# Antibody Fv variants against the internal head protein

A tyrosine in a loop of the internal head protein marked the site of interest. In the starting antibody Fv, residues from both variable domains, VH and VL, gathered around it.

Target sequence: MKTFNEFISESSGVKINKAVNQVIADILNLYNIDLTPHITLGNKRNFFIFNTSELDENQFNNIQRFANDKGLRHEPGGYKKYAIYLK

Starting Fv: VH: QVQLVQSGAEVKKPGSSVKVSCKASGGSFSDNTYSWVRQAPGQGLEYLGEVLVLIDELNYNKKFKGRVTITADKSTSTAYMELSSLRSEDTAVYYCARGDGSGRYNSNGLAYWGQGTMVTVSS VL: DVVMTQSPLSLPVTLGQPASISCRSSQSVLYFGRSNFLNWFQQRPGQSPRRLIYKASNRDSGVPDRFSGSGSGTDFTLKISRVEAEDVGVYYCMQFLEFPATFGQGTKLEIK

Predicted complex (target, then binder):
């Protein structure tokens, strides 16, 4: 039987660490933004990377606000990728 | 310190293939992006594609219509670029380049460059 | 593809004088109003390119402070405050906001 975290990992097509999954869930609950289909790297405990090409500016601003409010480091990369680092 | 060492110069016939290697040292191989750029004699720089080893992502410039294949071997810390169906206009110096020295995702910028590999395509 | 246009293409400069190289992109390389995905490279004769400036204005380690980058969106400038003999070479701007990364045509800097 799959756990909720295993299900979320399989839905994204990318293996997702538990701590990252919690951050994804928090962003979904707080801002109604589902990052799961955009995750390009999520299997590391201390950061994840997602593609922003299909996000609008309001969604992006809210994700940055979330990271700032939690004191998380975050930064853009080339080709519209974005990284959030967990404490 | 970061160092990218490429395989030696090659002379090829039209219609054949070439595979250039780029051995990386210094830092984590798996945490970086490896890019391929070429420069025809007396010309500017042209981007071929990249492998983001960290996420197993490959991006190819569509100009080459599937003639470019980029791979990475973690066990040898070596990236490869193969160009097939060679033409005389493929004569160029081929460079590999690596992203920023942060060792993670931070940039797809071409911070470190290999010495270049001259590929000459002639009858 | 994003087209990068440099001017001038040839830049003869007297030693000790300033030099300025323009780079214009066909679309903005400013990511969500925050960062410009624009780098500058120097290629000395017979050498591989060397990154000088990343994200428009950040000088790489070991790059002399006579090099500076400025601009945002579509218009960018590389400046050399006092040209030295070792600055001879070709200078390229590159955008990497949109795939594929694309380069300007190059600006050949020469001492006259």
């Amino acid at each position: 039987m799959k756990t909720f975290n295993e299900f979320i990992s399989e839905s994204s097509g990318v293996k997702i660490n538990k701590a990252v999954n919690q951050v994804i869930a928090d962003i979904l609950n707080l801002y109604n933004i589902d990052l799961t289909p955009h995750i390009t790297l999520g299997n590391k405990r201390n950061f994840f990377i997602f593609n922003t090409s299909e996000l609008d500016e309001n969604q992006f601003n809210n994700i940055q606000r979330f990271a700032n409010d939690k004191g998380l480091r975050h930064e853009p990369g080339g080709y519209k990728k974005y990284a959030i680092y967990l404490k | 310190q970061v160092q990218l060492v490429q395989s030696g110069a090659e002379v090829k016939k039209p219609g054949s293939s070439v595979k250039v290697s780029c051995k990386a040292s210094g830092g984590s191989f798996s945490d970086n992006t490896y890019s391929w750029v070429r420069q025809a004699p007396g010309q500017g720089l042209e981007y071929l594609g990249e492998v983001l080893v960290l996420i197993d992502e490959l991006n190819y410039n569509k100009k080459f219509k599937g003639r470019v294949t980029i791979t990475a071997d973690k066990s040898t810390s070596t990236a490869y670029m193969e160009l097939s169906s060679l033409r005389s206009e493929d004569t160029a110096v081929y460079y590999c380049a690596r992203g920023d020295g942060s060792g993670r995702y931070n940039s797809n910028g071409l911070a470190y460059w290999g010495q270049g590999t001259m590929v000459t395509v002639s009858s | 593809d994003v087209v990068m246009t440099q001017s001038p293409l040839s830049l003869p400069v007297t030693l000790g004088q300033p030099a300025s190289i323009s780079c214009r992109s066909s679309q903005s390389v400013l990511y969500f109003g925050r960062s410009n995905f624009l780098n500058w490279f120097q290629q000395r004769p017979g050498q591989s390119p060397r990154r000088l400036i990343y994200k428009a204005s950040n000088r790489d380690s070991g790059v002399p402070d006579r090099f500076s980058g400025s601009g945002s969106g579509t218009d960018f400038t590389l400046k050399i405050s006092r040209v030295e003999a070792e600055d001879v070479g070709v200078y390229y701007c590159m955008q990497f906001l949109e795939f594929p990364a694309t380069f300007g045509q190059g600006t050949k800097l020469e001492i006259k």

All structures and effects on binding were computed by a predictive model, not measured. Numbering is sequential along each chain and follows no antibody scheme. Binder residues carry VH or VL, and residues without a prefix belong to the target.

The tyrosine, Y79, lay between VH CDR-H2 and VL CDR-L3, and its neighbors K80 and K81 formed salt bridges with the binder. CDR-L1 reached toward T52, P76 and the helix carrying F60, while CDR-H2 and CDR-H3 covered the hydrophobic L41, F47 and I49. Each variant was built on the running best and compared with it.

## 1. VL Y31F and VL L97D

The predicted effect of VL Y31F with VL L97D on binding was strongly favorable. Without its hydroxyl, VL 31 in CDR-L1 lost a hydrogen bond to T52, but kept its packing and added F60 and Y82. In CDR-L3, VL D97 gained a salt bridge and a backbone hydrogen bond with K80. Both the aromatic packing and the charge pairing plausibly helped, though neither was tested alone. This variant became the running best.

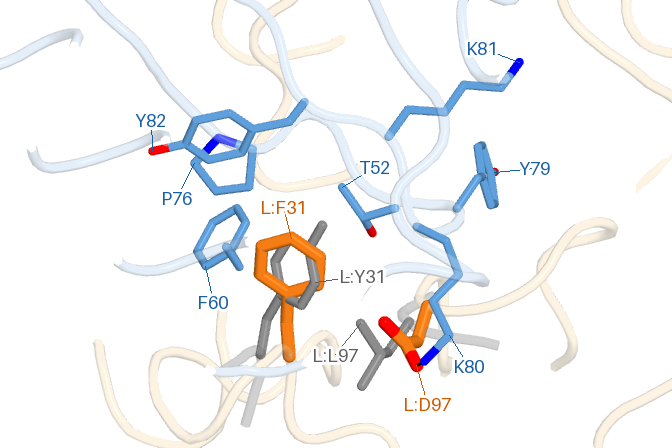
VL Y31F and VL L97D near T52, F60, Y79, K80 and Y82, with old side chains gray, new ones orange and target residues blue. Dashes in these pictures mark polar contacts in a single prediction; the text follows the consensus of the predictions, so the two can differ.

## 2. VH N59I and VL F31Y

Predicted binding after VH N59I and VL F31Y was much weaker. VH N59 in CDR-H2 had only grazed K81, whereas VL F31 had nestled among T52, F60, P76, K80 and Y82. The new complex could not be placed reliably, so no contacts explained the drop. The restored hydroxyl may have contributed, but so may the isoleucine. Neither change was kept.

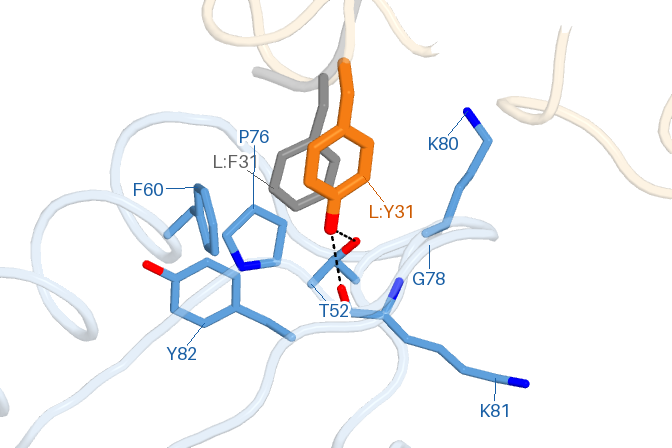
VL F31Y beside T52, F60, P76, K80 and Y82.

## 3. VH D31P

VH D31P was predicted to make little difference to binding. The CDR-H1 aspartate had just brushed R45, and proline made no lasting contact. Nearby, VH I55 replaced VH L54 against F47. The position seemed too peripheral to matter much, and the aspartate stayed.

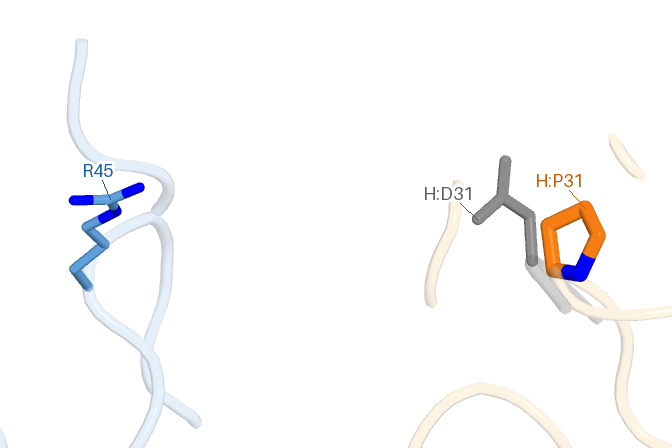
VH D31P beside R45.

## 4. VL F99L

What VL F99L did, basically, was leave predicted binding as it was. Leucine lay against Y79 as the CDR-L3 phenylalanine had, although the framework residue VH Y47 lost its hydrogen bond to Y79. A hydrophobic side chain apparently sufficed here without being aromatic. The running best was unchanged.

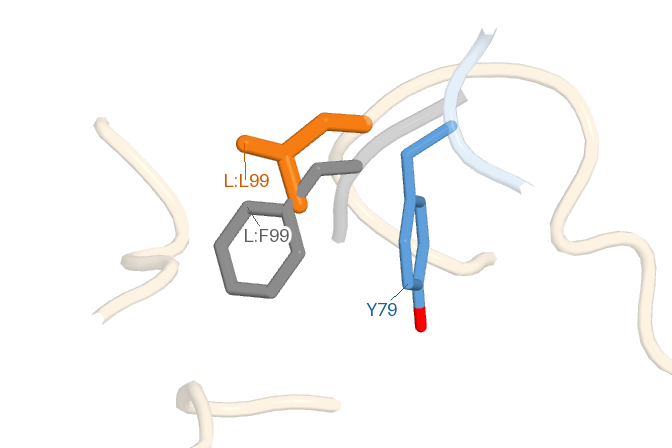
VL F99L beside Y79.

## 5. VH E57F and VL D97Y

The computed effect of VH E57F with VL D97Y was roughly neutral. VH 57 in CDR-H2 traded its salt bridge with K81 for packing against T40 and K81. VL 97 still lay against K80, but lost its salt bridge there and its backbone hydrogen bond to Y79. The new rings may have offset the lost charge pairs, since lysine offers a long nonpolar stem as well as a charge. Both acidic residues were retained.

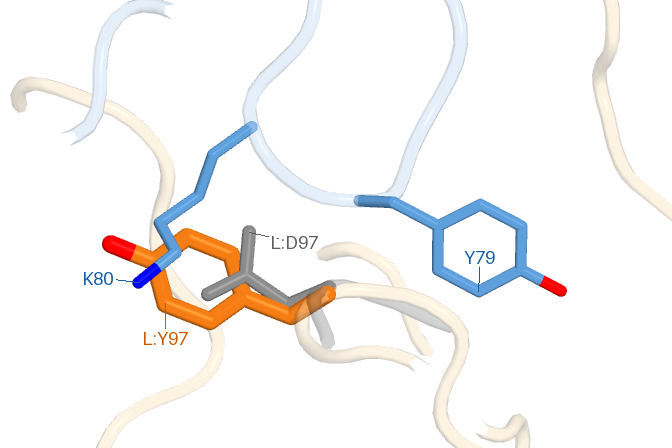
VL D97Y beside Y79 and K80.

## 6. VL F31S and VL F99W

Modelled binding after VL F31S and VL F99W was weaker. The small serine kept none of the ring's contacts around F60 and Y82. VL W99 still met Y79, but VH Y47 and VH E50 lost their hydrogen bonds to that tyrosine. An emptied pocket, crowding around Y79, or both could account for the result, and the pair was dropped.

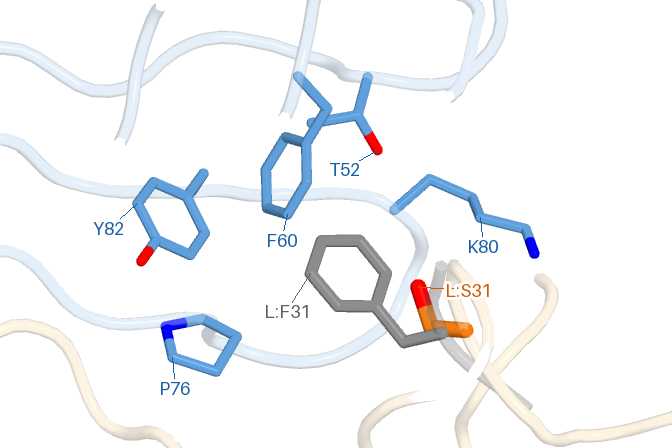
VL F31S beside T52, F60, P76, K80 and Y82.

## 7. VH I55L and VL F99D

VH I55L with VL F99D was predicted to impair binding severely. VH I55 in CDR-H2 had rested on L41 and I49, and VL F99 on Y79. The variant gave no trustworthy arrangement to compare with these contacts. Burying a carboxylate beside Y79 could be costly, though the altered branching at VH 55 could not be excluded as a cause. The running best stood.

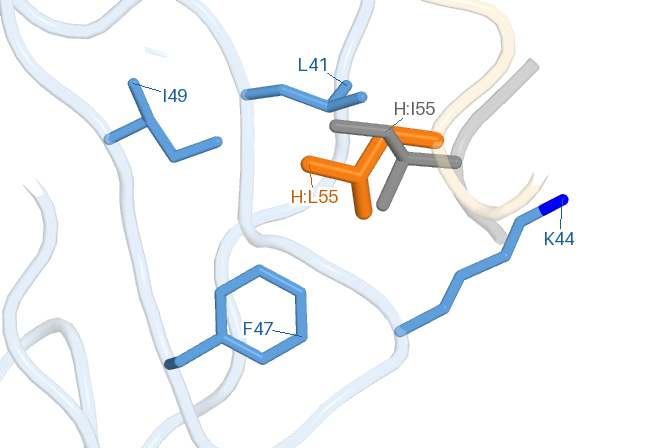
VH I55L beside L41, K44, F47 and I49.

## 8. VL F31W and VL A101M

In essence, VL F31W and VL A101M reduced predicted binding. Tryptophan kept most of the phenylalanine's partners and formed a hydrogen bond to T52, while methionine in CDR-L3 touched Y79 as alanine had. Elsewhere, the hydrogen bonds from VH Y47 to Y79 and from VH N106 to E75 disappeared. Either larger side chain may have nudged the interface out of register. Neither was carried forward.

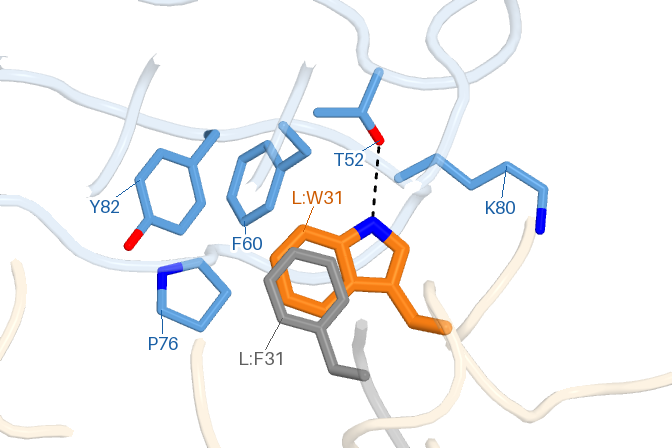
VL F31W beside T52, F60, P76, K80 and Y82.

## 9. VL R34Q and VL A101P

For VL R34Q with VL A101P, the predicted effect on binding was favorable. Glutamine in CDR-L1 preserved the arginine's hydrogen bonds to N61 and Q64 on the helix, but gave up contact with F60. Proline took over the alanine's packing against Y79.

The contacts did not clearly explain the gain. Proline may have stiffened CDR-L3, or a shorter, neutral side chain may have suited the helix. Both changes entered the running best.

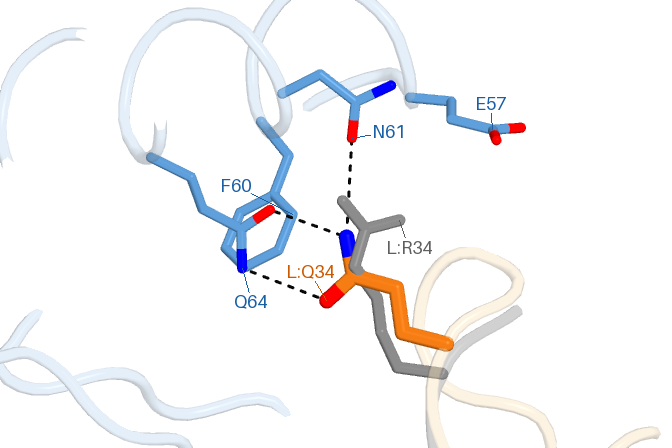
VL R34Q beside E57, F60, N61 and Q64.

## 10. VH I55N and VL E98D

Computed binding after VH I55N and VL E98D was weaker. VH I55 had spanned L41, F47 and I49, whereas asparagine reached only L41. Shortening VL 98 in CDR-L3 left it with a glancing contact to K80, and VL D97 also stopped packing against that lysine. A polar amide probably suited the hydrophobic patch poorly, but its effect could not be separated from the looser hold on K80. Both changes were discarded.

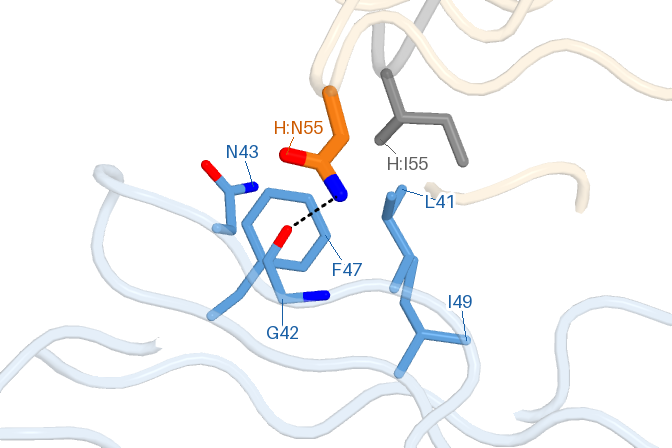
VH I55N beside L41, F47 and I49.

## 11. VH S107F and VL F32I

VH S107F with VL F32I was expected to impair binding greatly. VH 107 in CDR-H3 switched its contact from G77 to Y79. In CDR-L1, VL I32 held on to T52, E57 and F60 but lost L55 and D56. The lost reach of the VL ring, the added bulk near Y79, or both may have been responsible. The running best remained in place.

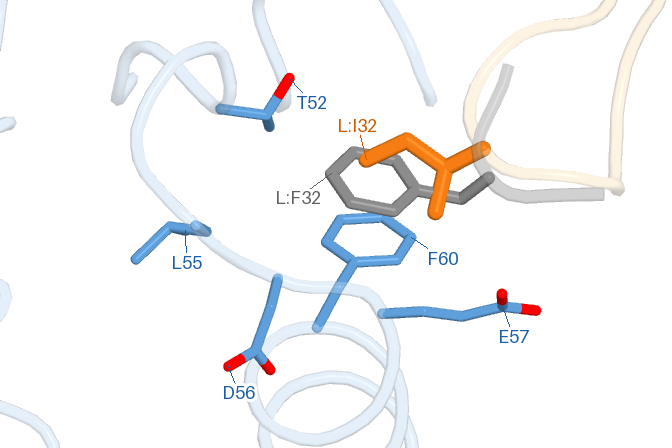
VL F32I beside T52, L55, D56, E57 and F60.

## 12. VL F37K

What VL F37K did was reduce predicted binding. The CDR-L1 phenylalanine had covered P76 and G78, while lysine scarcely reached P76. The disturbance spread: VL F31 lost contact with P76 and K80, and VL F96 lost its backbone hydrogen bond to Y79. A flat ring likely suited this proline and glycine surface better than a flexible, charged chain, and may also have braced its neighbors. VL F37 stayed.

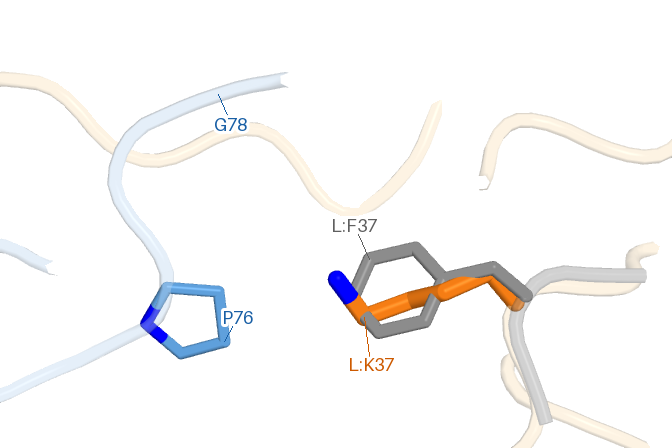
VL F37K beside P76 and G78.

## 13. VH Y105I

The modelled effect of VH Y105I on binding was negligible. Isoleucine in CDR-H3 retained packing against I49, G77 and A83, but lost K81 and the backbone hydrogen bonds to E75 and Y85. It packed against E75 instead, and VH R104 picked up F47 and a backbone hydrogen bond to Y85, which may have compensated. The tyrosine was kept.

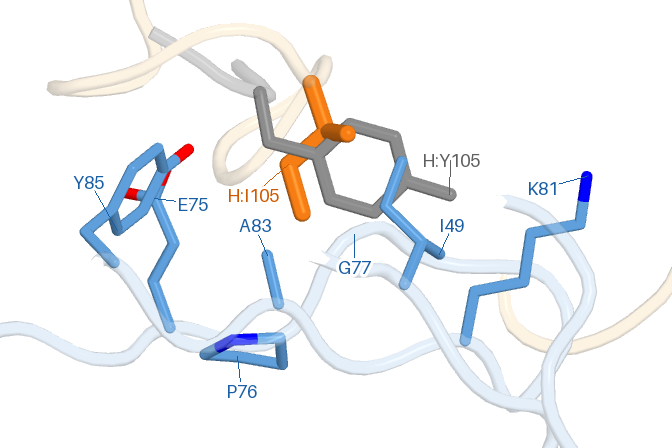
VH Y105I beside I49, E75, G77, K81, A83 and Y85.

## 14. VL S35V

Predicted binding after VL S35V was stronger. The CDR-L1 serine had made no stable target contact, and valine only skimmed P76, too little to explain the gain directly. However, nearby VL F37 now also lay against G77. The branched valine may therefore have acted by settling the loop against the target. This variant became the running best.

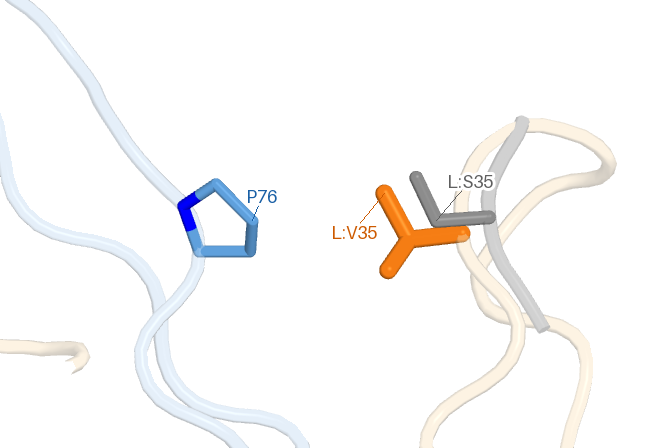
VL S35V beside P76.

## 15. VH N106S

VH N106S was expected to make no real difference to binding. Asparagine and serine alike made only marginal contact with G77, and no other contacts shifted. Either polar side chain seemed acceptable at this CDR-H3 position, and the change was not adopted.

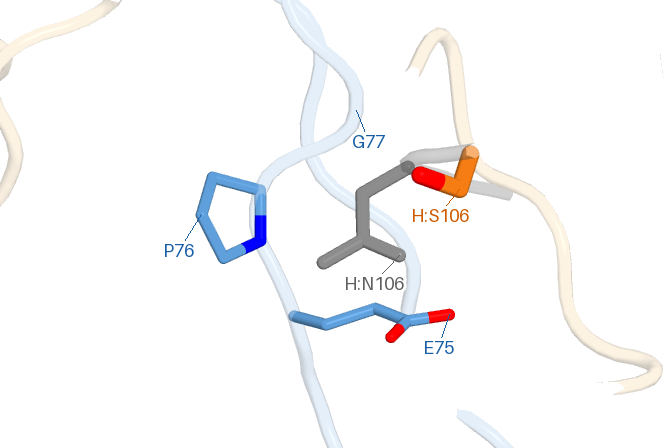
VH N106S beside E75, P76 and G77.

## 16. VL D97W

Put simply, VL D97W lowered predicted binding. Tryptophan kept the backbone hydrogen bond to Y79 and still lay against K80, but the salt bridge and backbone hydrogen bond with K80 were gone. VL E98 also lost its packing there. This suggested that aspartate suited K80 better than a bulky ring. Tyrosine had been tolerated in variant 5, but it had kept the backbone bond to K80 and came with a second change. VL D97 was retained.

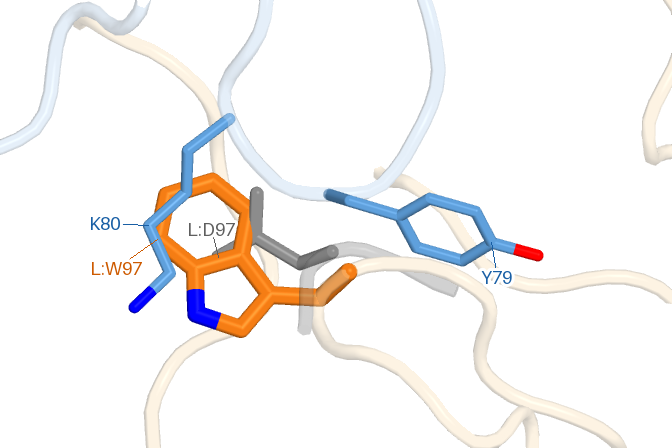
VL D97W beside Y79 and K80.

## 17. VH E50A and VL F31L

The predicted effect of VH E50A with VL F31L was strongly unfavorable. Alanine in CDR-H2 lost both the glutamate's hydrogen bond to Y79 and its packing there. VL L31 still reached F60 and Y82, but no longer T52, P76 or K80. Each change removed central contacts, so neither could be blamed alone, and neither was kept.

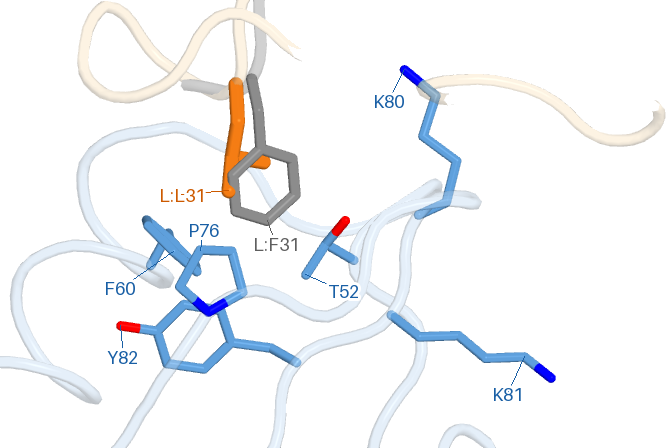
VL F31L beside T52, F60, P76, K80 and Y82.

## The resulting design and what the target wants

Variant 14 was the best overall, with predicted binding far stronger than that of the start and a confidently modelled interface. It carried VL Y31F, VL R34Q, VL S35V, VL L97D and VL A101P, with VH unchanged.

Final Fv: VH: QVQLVQSGAEVKKPGSSVKVSCKASGGSFSDNTYSWVRQAPGQGLEYLGEVLVLIDELNYNKKFKGRVTITADKSTSTAYMELSSLRSEDTAVYYCARGDGSGRYNSNGLAYWGQGTMVTVSS VL: DVVMTQSPLSLPVTLGQPASISCRSSQSVLFFGQVNFLNWFQQRPGQSPRRLIYKASNRDSGVPDRFSGSGSGTDFTLKISRVEAEDVGVYYCMQFDEFPPTFGQGTKLEIK

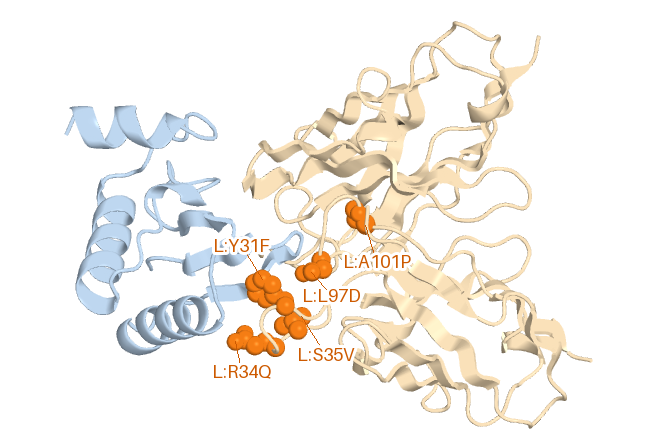
The whole final complex, with the target pale blue, the binder pale orange and side chains that differ from the start as orange spheres.

The predictions favored a close hold on the Y79 loop: a hydrogen bond from VH E50, nonpolar packing from VL P101 and phenylalanine or leucine at VL 99, and backbone pairing through VL F96 and VL D97. Acidic residues at VL 97 and VH 57 matched K80 and K81, although one double aromatic replacement was tolerated.

In CDR-L1, they favored phenylalanine at VL 31 between F60, P76 and Y82, at VL 32 against the helix, and at VL 37 over P76 to G78. Glutamine at VL 34 supplied a hydrogen bond to Q64, and valine at VL 35 seemed to help indirectly. The patch around I49 took hydrophobic side chains, with isoleucine at VH 55 and tyrosine or isoleucine at VH 105.

The clearest changes to avoid, on these predictions, were lysine at VL 37 and tryptophan at VL 97. Evidence from paired changes was less certain, but argued against replacing VL F31 or VL F32, truncating VH E50, putting polar residues at VH 55 or VL 99, and adding bulk around Y79.